Designing a minibinder against a KTSC domain-containing protein

The binder covers a surface of the KTSC domain-containing protein made of beta strands, a short helix and neighboring loops, including the tail of the chain. Acidic side chains mingle there with hydrophobic ones, while the tail carries positive charge. Every structure and binding outcome described here comes from computation, and none from measurement.

The target sequence is: MADLYIKKLITAIENGKVRGFDEIKDINGENYLFEYAIKKENEKYNTYLFHIPENKMEIYEDYATEEFSEFSNIEDAFYYFKLQGVDIRKFAPIKRTLPF

The starting binder, a helical chain of 64 residues, is: EELVEEVDEVIDELSEEYGPEFREKFGHGETEDELYRFAEENRDSPFALPALRVIVELKRRRRR

Predicted structure:
């Protein structure tokens, strides 16, 4: 049987809900704040990937990275995140507004 | 330097996602510097990431 969490995640995204999560990762001794999101809009699957080094928040404009991508099917959007090392099973409802 | 009302508003908004314990943890009158220092000094706290998120949201608002 397919993973129930993934089925619920797909259903939510197909219904226009925004799903994602954020985390702090240690990369080469530096802490980074990551934020991931996906939504369906105009029959396309839009992804949002944000990161910033924790110690560079005062110079946000120089160090914040926002990646916006668009996929024609949800499987490619999921694969994009999996290739980045993102665990899509952690995708949950996002109530805050995101810039995508 | 930052307006504590603006910080307080963002904490209220994010409390819908992070839960009422987040709102109770950070009282009214928090500053960005206090939130950053909290996250730096308390990395194992479940509120470290939410504190940093408030800072990110404030920076995003100031861009707009």
């Amino acid at each position: 049987m397919a993973d129930l969490y993934i089925k619920k995640l797909i259903t939510a995204i197909e219904n226009g809900k925004v799903r994602g999560f954020d985390e702090i990762k240690d990369i080469n001794g530096e802490n980074y704040l990551f934020e991931y999101a996906i939504k369906k809009e105009n029959e396309k699957y839009n992804t949002y990937l944000f990161h910033i080094p924790e110690n560079k928040m005062e110079i946000y404009e120089d160090y914040a990275t926002e990646e916006f991508s668009e996929f024609s099917n949800i499987e490619d959007a999921f694969y994009y995140f999996k290739l980045q090392g993102v665990d899509i099973r952690k995708f949950a409802p996002i109530k805050r507004t995101l810039p995508f | 330097e930052e307006l504590v009302e603006e910080v307080d508003e963002v904490i209220d908004e994010l409390s819908e996602e992070y839960g009422p314990e987040f709102r109770e943890k950070f009282g009214h009158g928090e500053t960005e510097d206090e939130l950053y220092r909290f996250a730096e000094e308390n990395r194992d706290s479940p509120f470290a990431l939410p504190a940093l998120r408030v800072i990110v949201e404030l920076k995003r608002r100031r861009r707009r």

The binder lays its fourth helix across the strands, with its first helix beside the target's tail and its third beside the loop holding target Glu54. Every swap is in the binder, and each variant is built from and compared with the best design so far, the incumbent.

What does Glu40Met do in the third helix? Predicted affinity is essentially unchanged, so the starting design stays. The glutamate only grazes target Glu54, whereas methionine rests against it. Binder Tyr36 meanwhile shifts its packing from target Glu54 to Met57, so one contact may simply replace another.

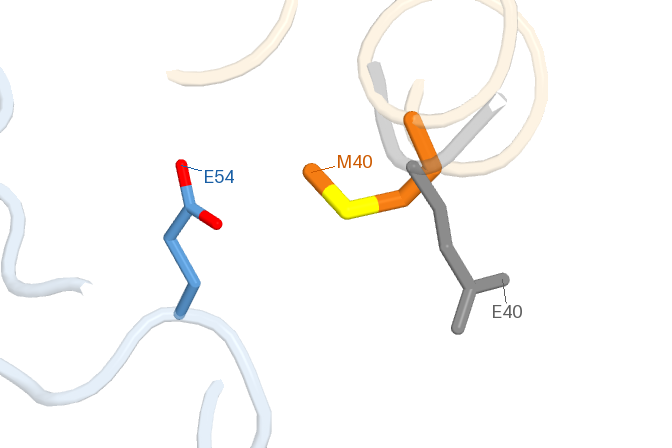
Glu40Met beside target Glu54, with the old side chain gray, the new one orange and the target blue. Here and below, any dashes link polar atoms that lie close in one sampled model; a bond that most other predictions lack is treated as absent in the text.

How does Glu17Asn/Arg43Lys/Glu57Lys fare? It underperforms in silico. In the incumbent, binder Glu17 and Arg43 form salt bridges with target Arg96 and Glu54 respectively, while binder Glu57 lies near the like-charged target Glu35. Disturbing the bridges may outweigh any relief of repulsion, but the variant cannot be placed reliably on the target.

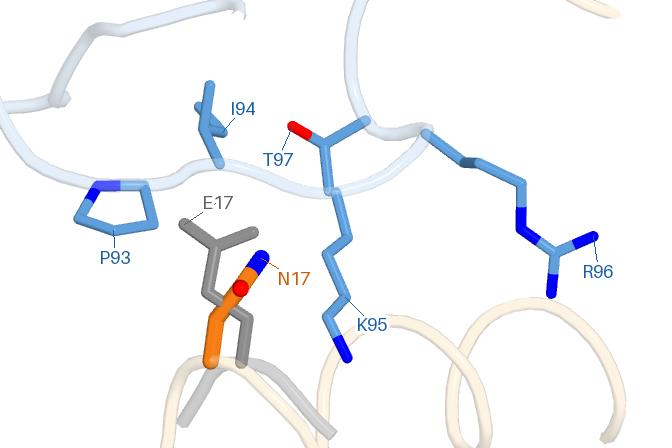
Glu17Asn with the target stretch from Pro93 to Thr97.

What follows from Arg53Val, in the fourth helix? The swap is predicted to boost binding, and this variant becomes the incumbent. Arginine pairs with target Asp22 and Glu35 but also sits close to the positive target Arg96. Valine gives up those salt bridges and keeps its packing against Asp22, while binder Val56 gains contact with target Leu33 and Met57. Less repulsion and closer hydrophobic packing plausibly repay the loss.

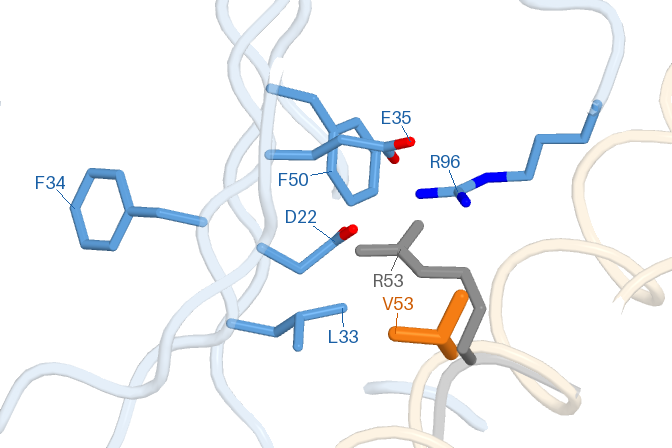
Arg53Val among target Asp22, Leu33, Glu35 and Arg96.

Does Glu1Asn/Leu49Met change anything? Predicted affinity increases, and both swaps are carried forward. In the fourth helix, methionine keeps leucine's contacts with target Asp22, Glu23 and Ile24 and extends to Leu33, which binder Val53 now touches too. Binder position 1 makes no lasting contact either way, so the longer, flexible methionine is the likelier cause, though it is not tested alone.

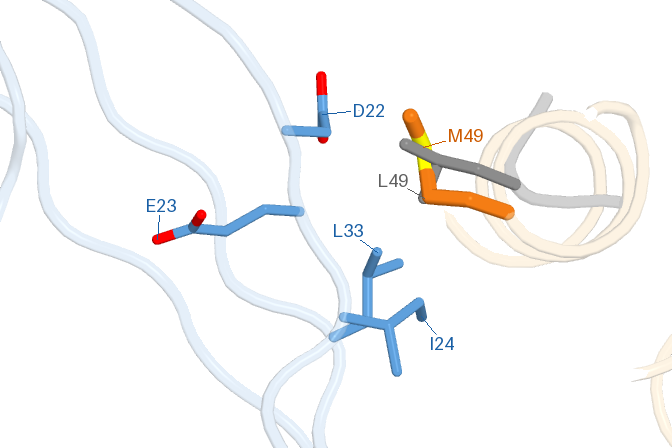
Leu49Met with target Asp22, Glu23, Ile24 and Leu33.

What about Leu14Ile/Arg43Lys, in the first helix and the loop after the third? The pair is strongly disfavored by the calculation. Isoleucine still lies against target Arg96, and lysine still pairs with target Glu54. Other contacts rearrange, with binder Arg60 leaving target Pro99, but they do not readily explain so large a drop.

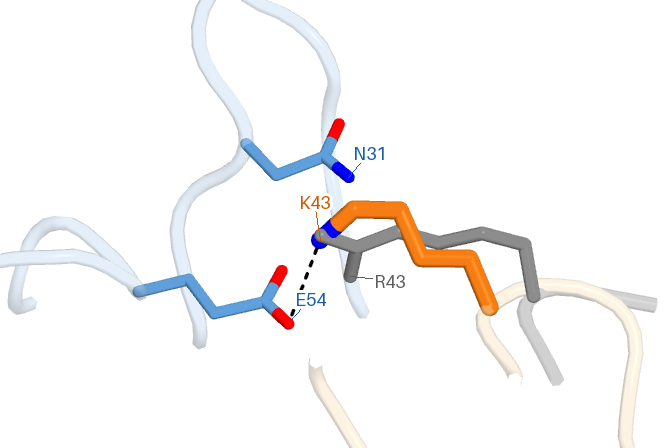
Arg43Lys near target Asn31 and Glu54.

Where does Arg43Pro/Val56Ala/Arg64Gln lead? Predicted affinity is much lower. Proline removes the salt bridge to target Glu54. Valine in the fourth helix spans target Leu33, Phe50 and Met57, whereas the smaller alanine touches Phe50 and Ile52, and the binder shifts. A new hydrogen bond from the terminal glutamine to target Glu66 apparently cannot compensate.

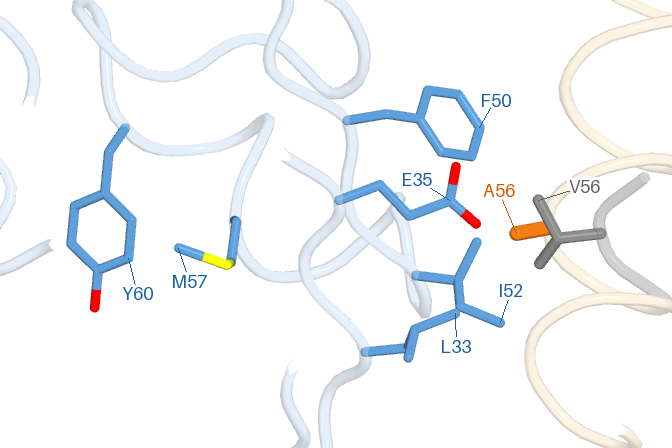
Val56Ala among target Leu33, Phe50, Ile52 and Met57.

What if two arginines become leucines, in Arg43Leu/Arg60Leu? This is predicted to diminish binding sharply. Binder Arg60, in the fourth helix, normally forms a salt bridge with target Glu35 and a hydrogen bond with target Tyr48. Leucine can supply neither, nor can it replace the bridge from binder Arg43 to target Glu54. These losses are a likely cause, though the modelled complex is too uncertain to inspect.

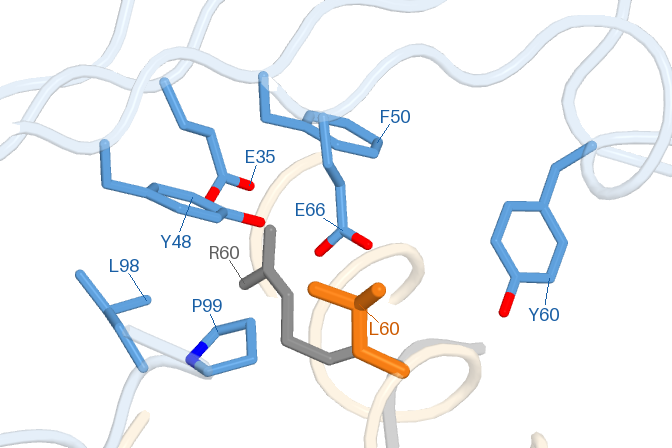
Arg60Leu with target Glu35, Tyr48, Phe50 and Pro99.

How does the calculation treat Arg23Glu/Met49Lys/Glu57Asp? It disfavors the variant heavily. Binder position 23 has no stable contact, and position 57 only brushes the target's tail before and after. Lysine at 49 gains a hydrogen bond to the backbone of target Asp22 but loses target Leu33. A charged tip may suit that hydrophobic spot poorly, although the other swaps could contribute.

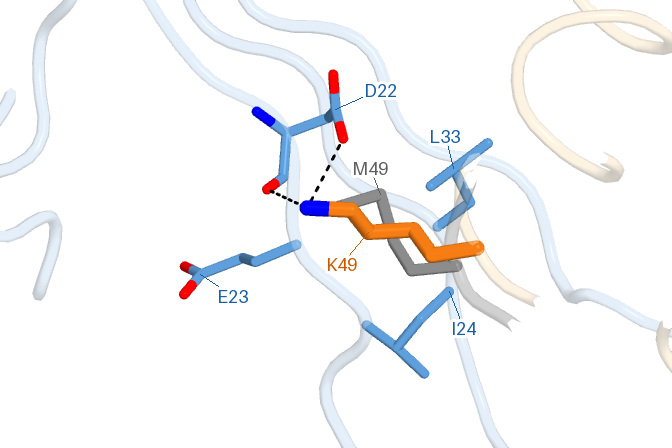
Met49Lys beside target Asp22, Glu23, Ile24 and Leu33.

What should we expect of Glu16Gln/Leu52Met/Arg60Tyr? Predicted affinity decreases steeply. No trustworthy arrangement emerges, so only the old contacts can guide us. Binder Glu16 hardly reaches target Lys95, but Leu52 nestles against target Ile24, Glu54 and Met57, and tyrosine cannot reproduce arginine's salt bridge to target Glu35. The two fourth-helix swaps are therefore the stronger suspects.

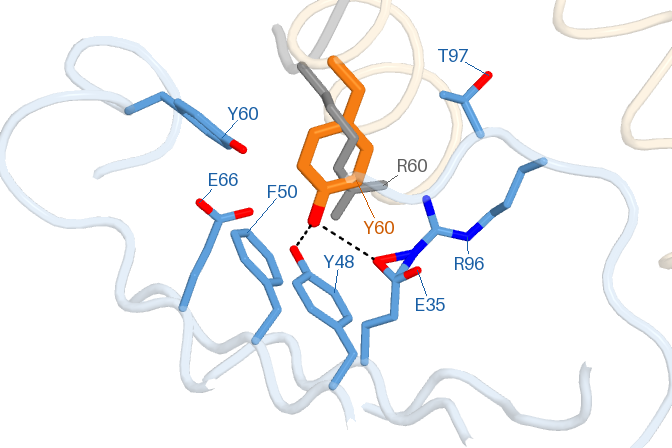
Arg60Tyr with target Glu35, Tyr48, Phe50 and Tyr60.

And Glu17Asp/Tyr36Asn/Arg60His, spread over three helices? It underperforms badly in silico. Binder Glu17 hydrogen-bonds to the backbone of target Lys95 and Arg96 and pairs with the Arg96 side chain; aspartate, one carbon shorter, merely skims Lys95. Histidine hydrogen-bonds to target Glu35 and Tyr60 but lacks the salt bridge, and asparagine touches target Met57 in place of Glu54. Shorter reach may be the shared problem.

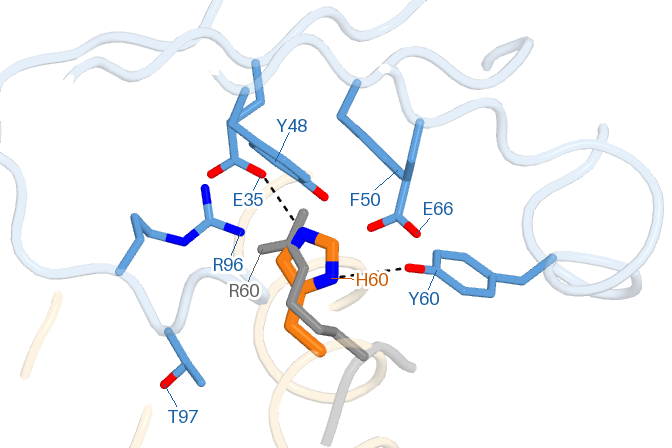
Arg60His among target Glu35, Tyr48, Phe50, Tyr60 and Thr97.

What happens when Glu17Arg reverses a charge? Predicted affinity is lower. Arginine finds salt bridges with target Asp22 and Glu35, but abandons the bridge to target Arg96 and the hydrogen bonds to the tail's backbone. Since this swap comes alone, it suggests that holding the tail is worth more than these new charge pairs.

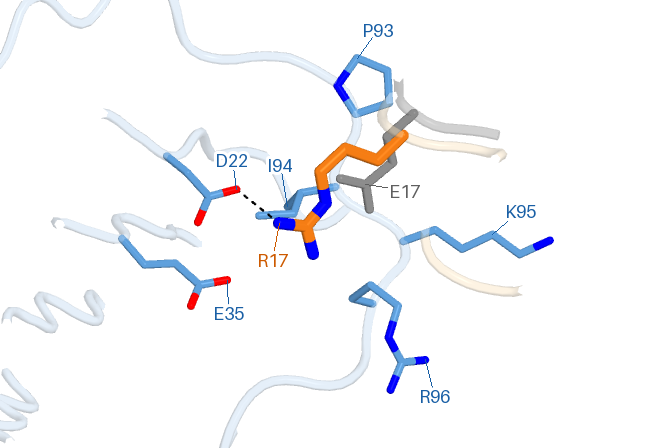
Glu17Arg with target Asp22, Glu35, Ile94, Lys95 and Arg96.

What does the added bulk of Leu52Phe/Val56Ile bring? It is predicted to diminish binding greatly. Phenylalanine meets the same target residues as leucine, and isoleucine adds target Ile52 and Tyr60 to valine's partners, while binder Tyr36 loses its packing against target Glu54. The contacts offer no clear explanation, though larger side chains might keep the helix from seating well.

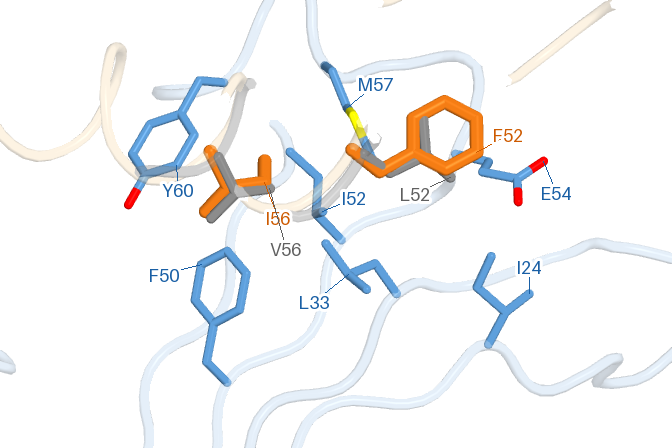
Val56Ile and Leu52Phe with target Ile24, Leu33, Phe50 and Met57.

How does Tyr18Phe/Ile55Ser/Val56Lys compare? Its predicted affinity is far lower. Serine loses isoleucine's contact with target Met57, and lysine leaves the patch formed by target Leu33, Phe50 and Met57. The binder settles differently, with its new first-helix phenylalanine against target Leu83. Putting polar side chains on the hydrophobic face of the fourth helix probably undermines the original fit.

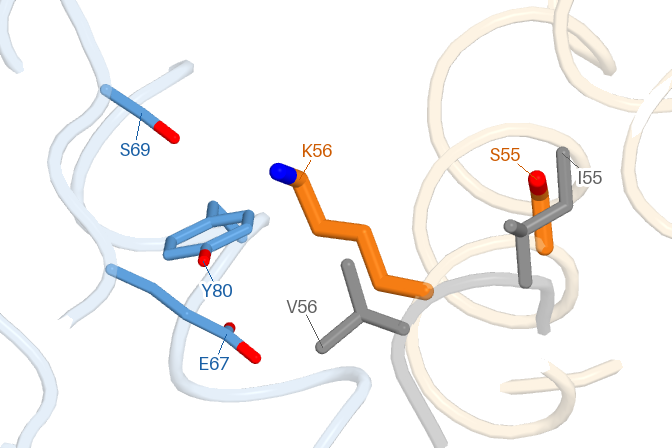
Val56Lys and Ile55Ser with target Glu67, Ser69 and Tyr80, the old binder overlaid on the new pose.

What comes of Glu9Lys/Asp12Arg/Glu40Met? It outperforms the incumbent in silico and takes its place. Methionine again rests against target Glu54 as binder Tyr36 stops packing there, and neither first-helix position makes a persistent contact. Glu40Met alone made no clear difference in the starting design, so the gain may reflect the changed background, or a less negative binder facing an acidic surface. The contacts cannot settle which.

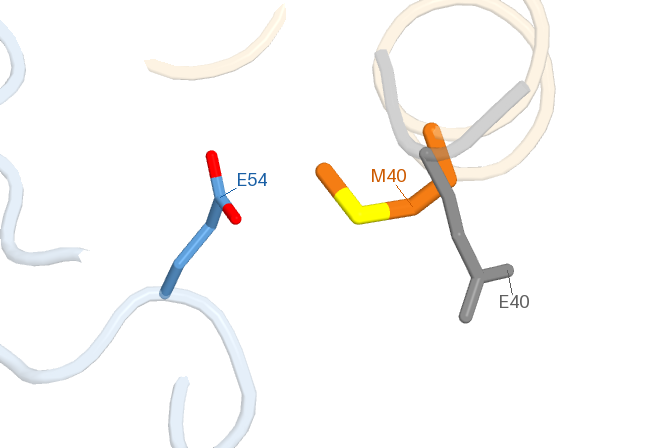
Glu40Met next to target Glu54.

Which way does Tyr18Lys/Ile55Leu go? Predicted affinity decreases markedly. Lysine puts a positive charge near target Arg96, and binder Glu17 loses its hydrogen bond to that residue's backbone. Leucine, though as hydrophobic as isoleucine, does not maintain the contact with target Met57. Either repulsion or altered shape could be responsible.

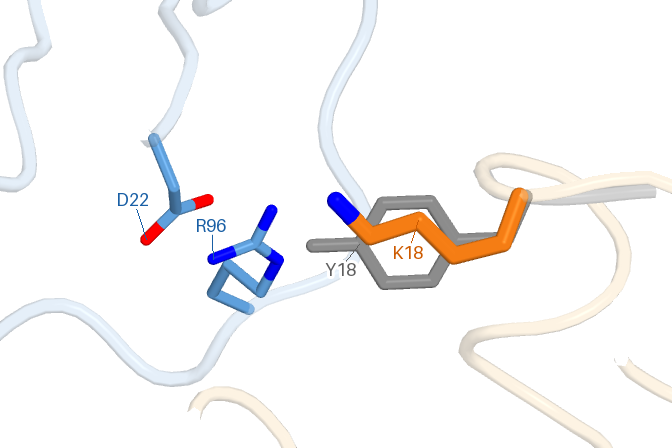
Tyr18Lys near target Asp22 and Arg96.

What does an aromatic ring do late in the fourth helix, with Lys59Phe? The swap is disfavored by the calculation. Lysine lies against target Tyr60, and phenylalanine keeps that contact while adding target Met57 and Glu58. The extra packing does not explain the result; perhaps a positive charge suits this acidic neighborhood better.

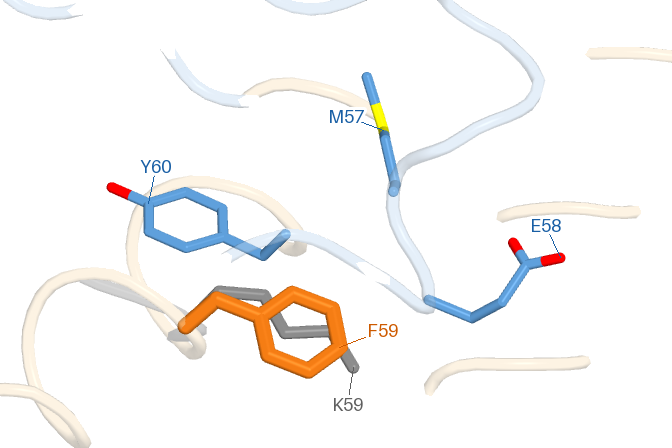
Lys59Phe beside target Met57, Glu58 and Tyr60.

What is the effect of Glu17Ile/Val53Arg? The variant underperforms by a wide margin in silico. Isoleucine's side chain cannot make glutamate's polar bonds to the target's tail, and arginine returns where valine touches target Asp22 and Leu33. Both changes run against earlier single-swap results, but without a dependable model of the complex their roles remain inferred.

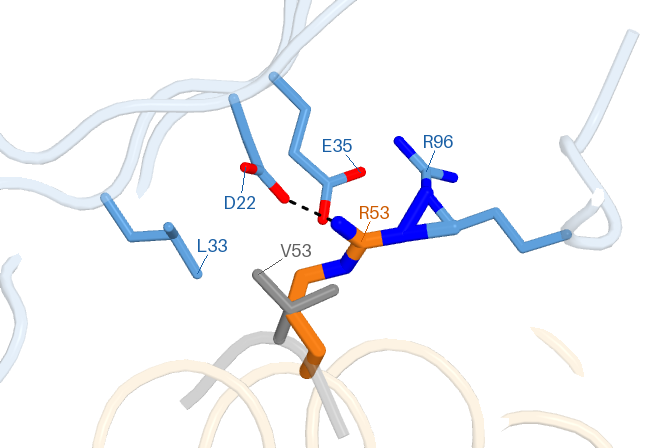
Val53Arg among target Asp22, Leu33, Glu35 and Arg96.

How does Leu52Tyr turn out? It is predicted to diminish binding substantially. Tyrosine keeps leucine's contacts with target Glu54 and Met57, reaches target Ile24 and hydrogen-bonds to Glu54. Elsewhere, binder Glu16 and Arg63 lose their packing against target Lys95 and Glu61 respectively. A ring here may nudge the whole binder, a reading that also fits the earlier phenylalanine variant.

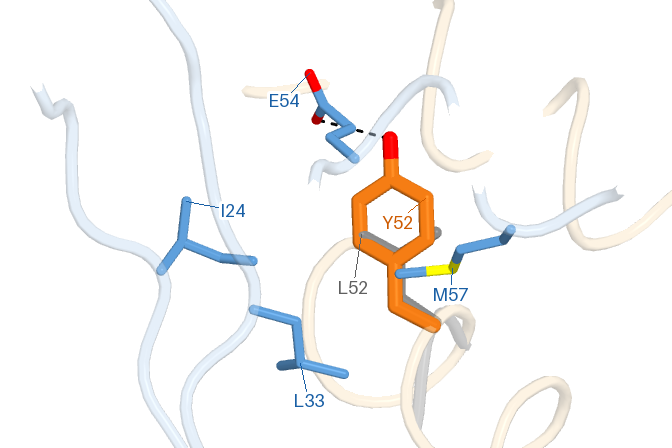
Leu52Tyr with target Ile24, Leu33, Glu54 and Met57.

The best design overall carries Glu1Asn/Glu9Lys/Asp12Arg/Glu40Met/Leu49Met/Arg53Val. Its predicted affinity is far higher than that of the starting binder, and its interface is modelled with confidence.

Its sequence is: NELVEEVDKVIRELSEEYGPEFREKFGHGETEDELYRFAMENRDSPFAMPALVVIVELKRRRRR

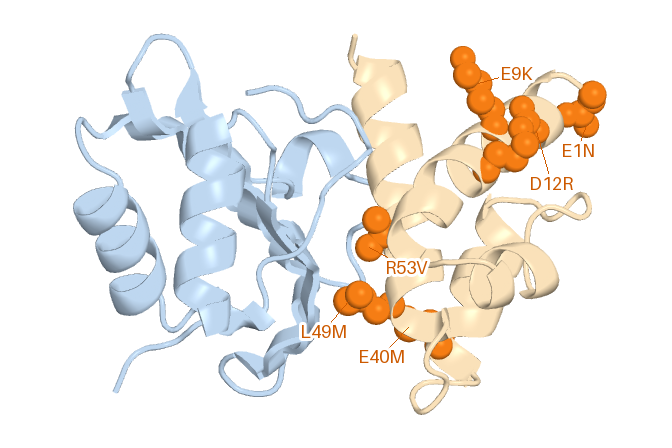
The whole final complex, with the target pale blue, the binder pale orange and side chains that differ from the start as orange spheres.

What, then, does this target want? The predictions favor a fourth helix with a nonaromatic, hydrophobic face: binder Met49 and Val53 against target Asp22 and Leu33, binder Leu52 and Ile55 against target Met57, and binder Val56 over target Leu33, Phe50 and Met57. Single swaps support valine over arginine at 53 and leucine over tyrosine at 52, while the other preferences rest on combined swaps.

Around that face, the predictions favor charged side chains of suitable reach. Binder Glu17 holds target Arg96 and the tail's backbone, binder Arg43 pairs with target Glu54, binder Arg60 engages target Glu35 and Tyr48, and binder Lys59 lies against target Tyr60. A less negative first helix may also help. The things to avoid are charges or extra bulk in the hydrophobic center, added positive charge beside target Arg96, and shortening or neutralizing those outer side chains, even when the replacement offers new contacts.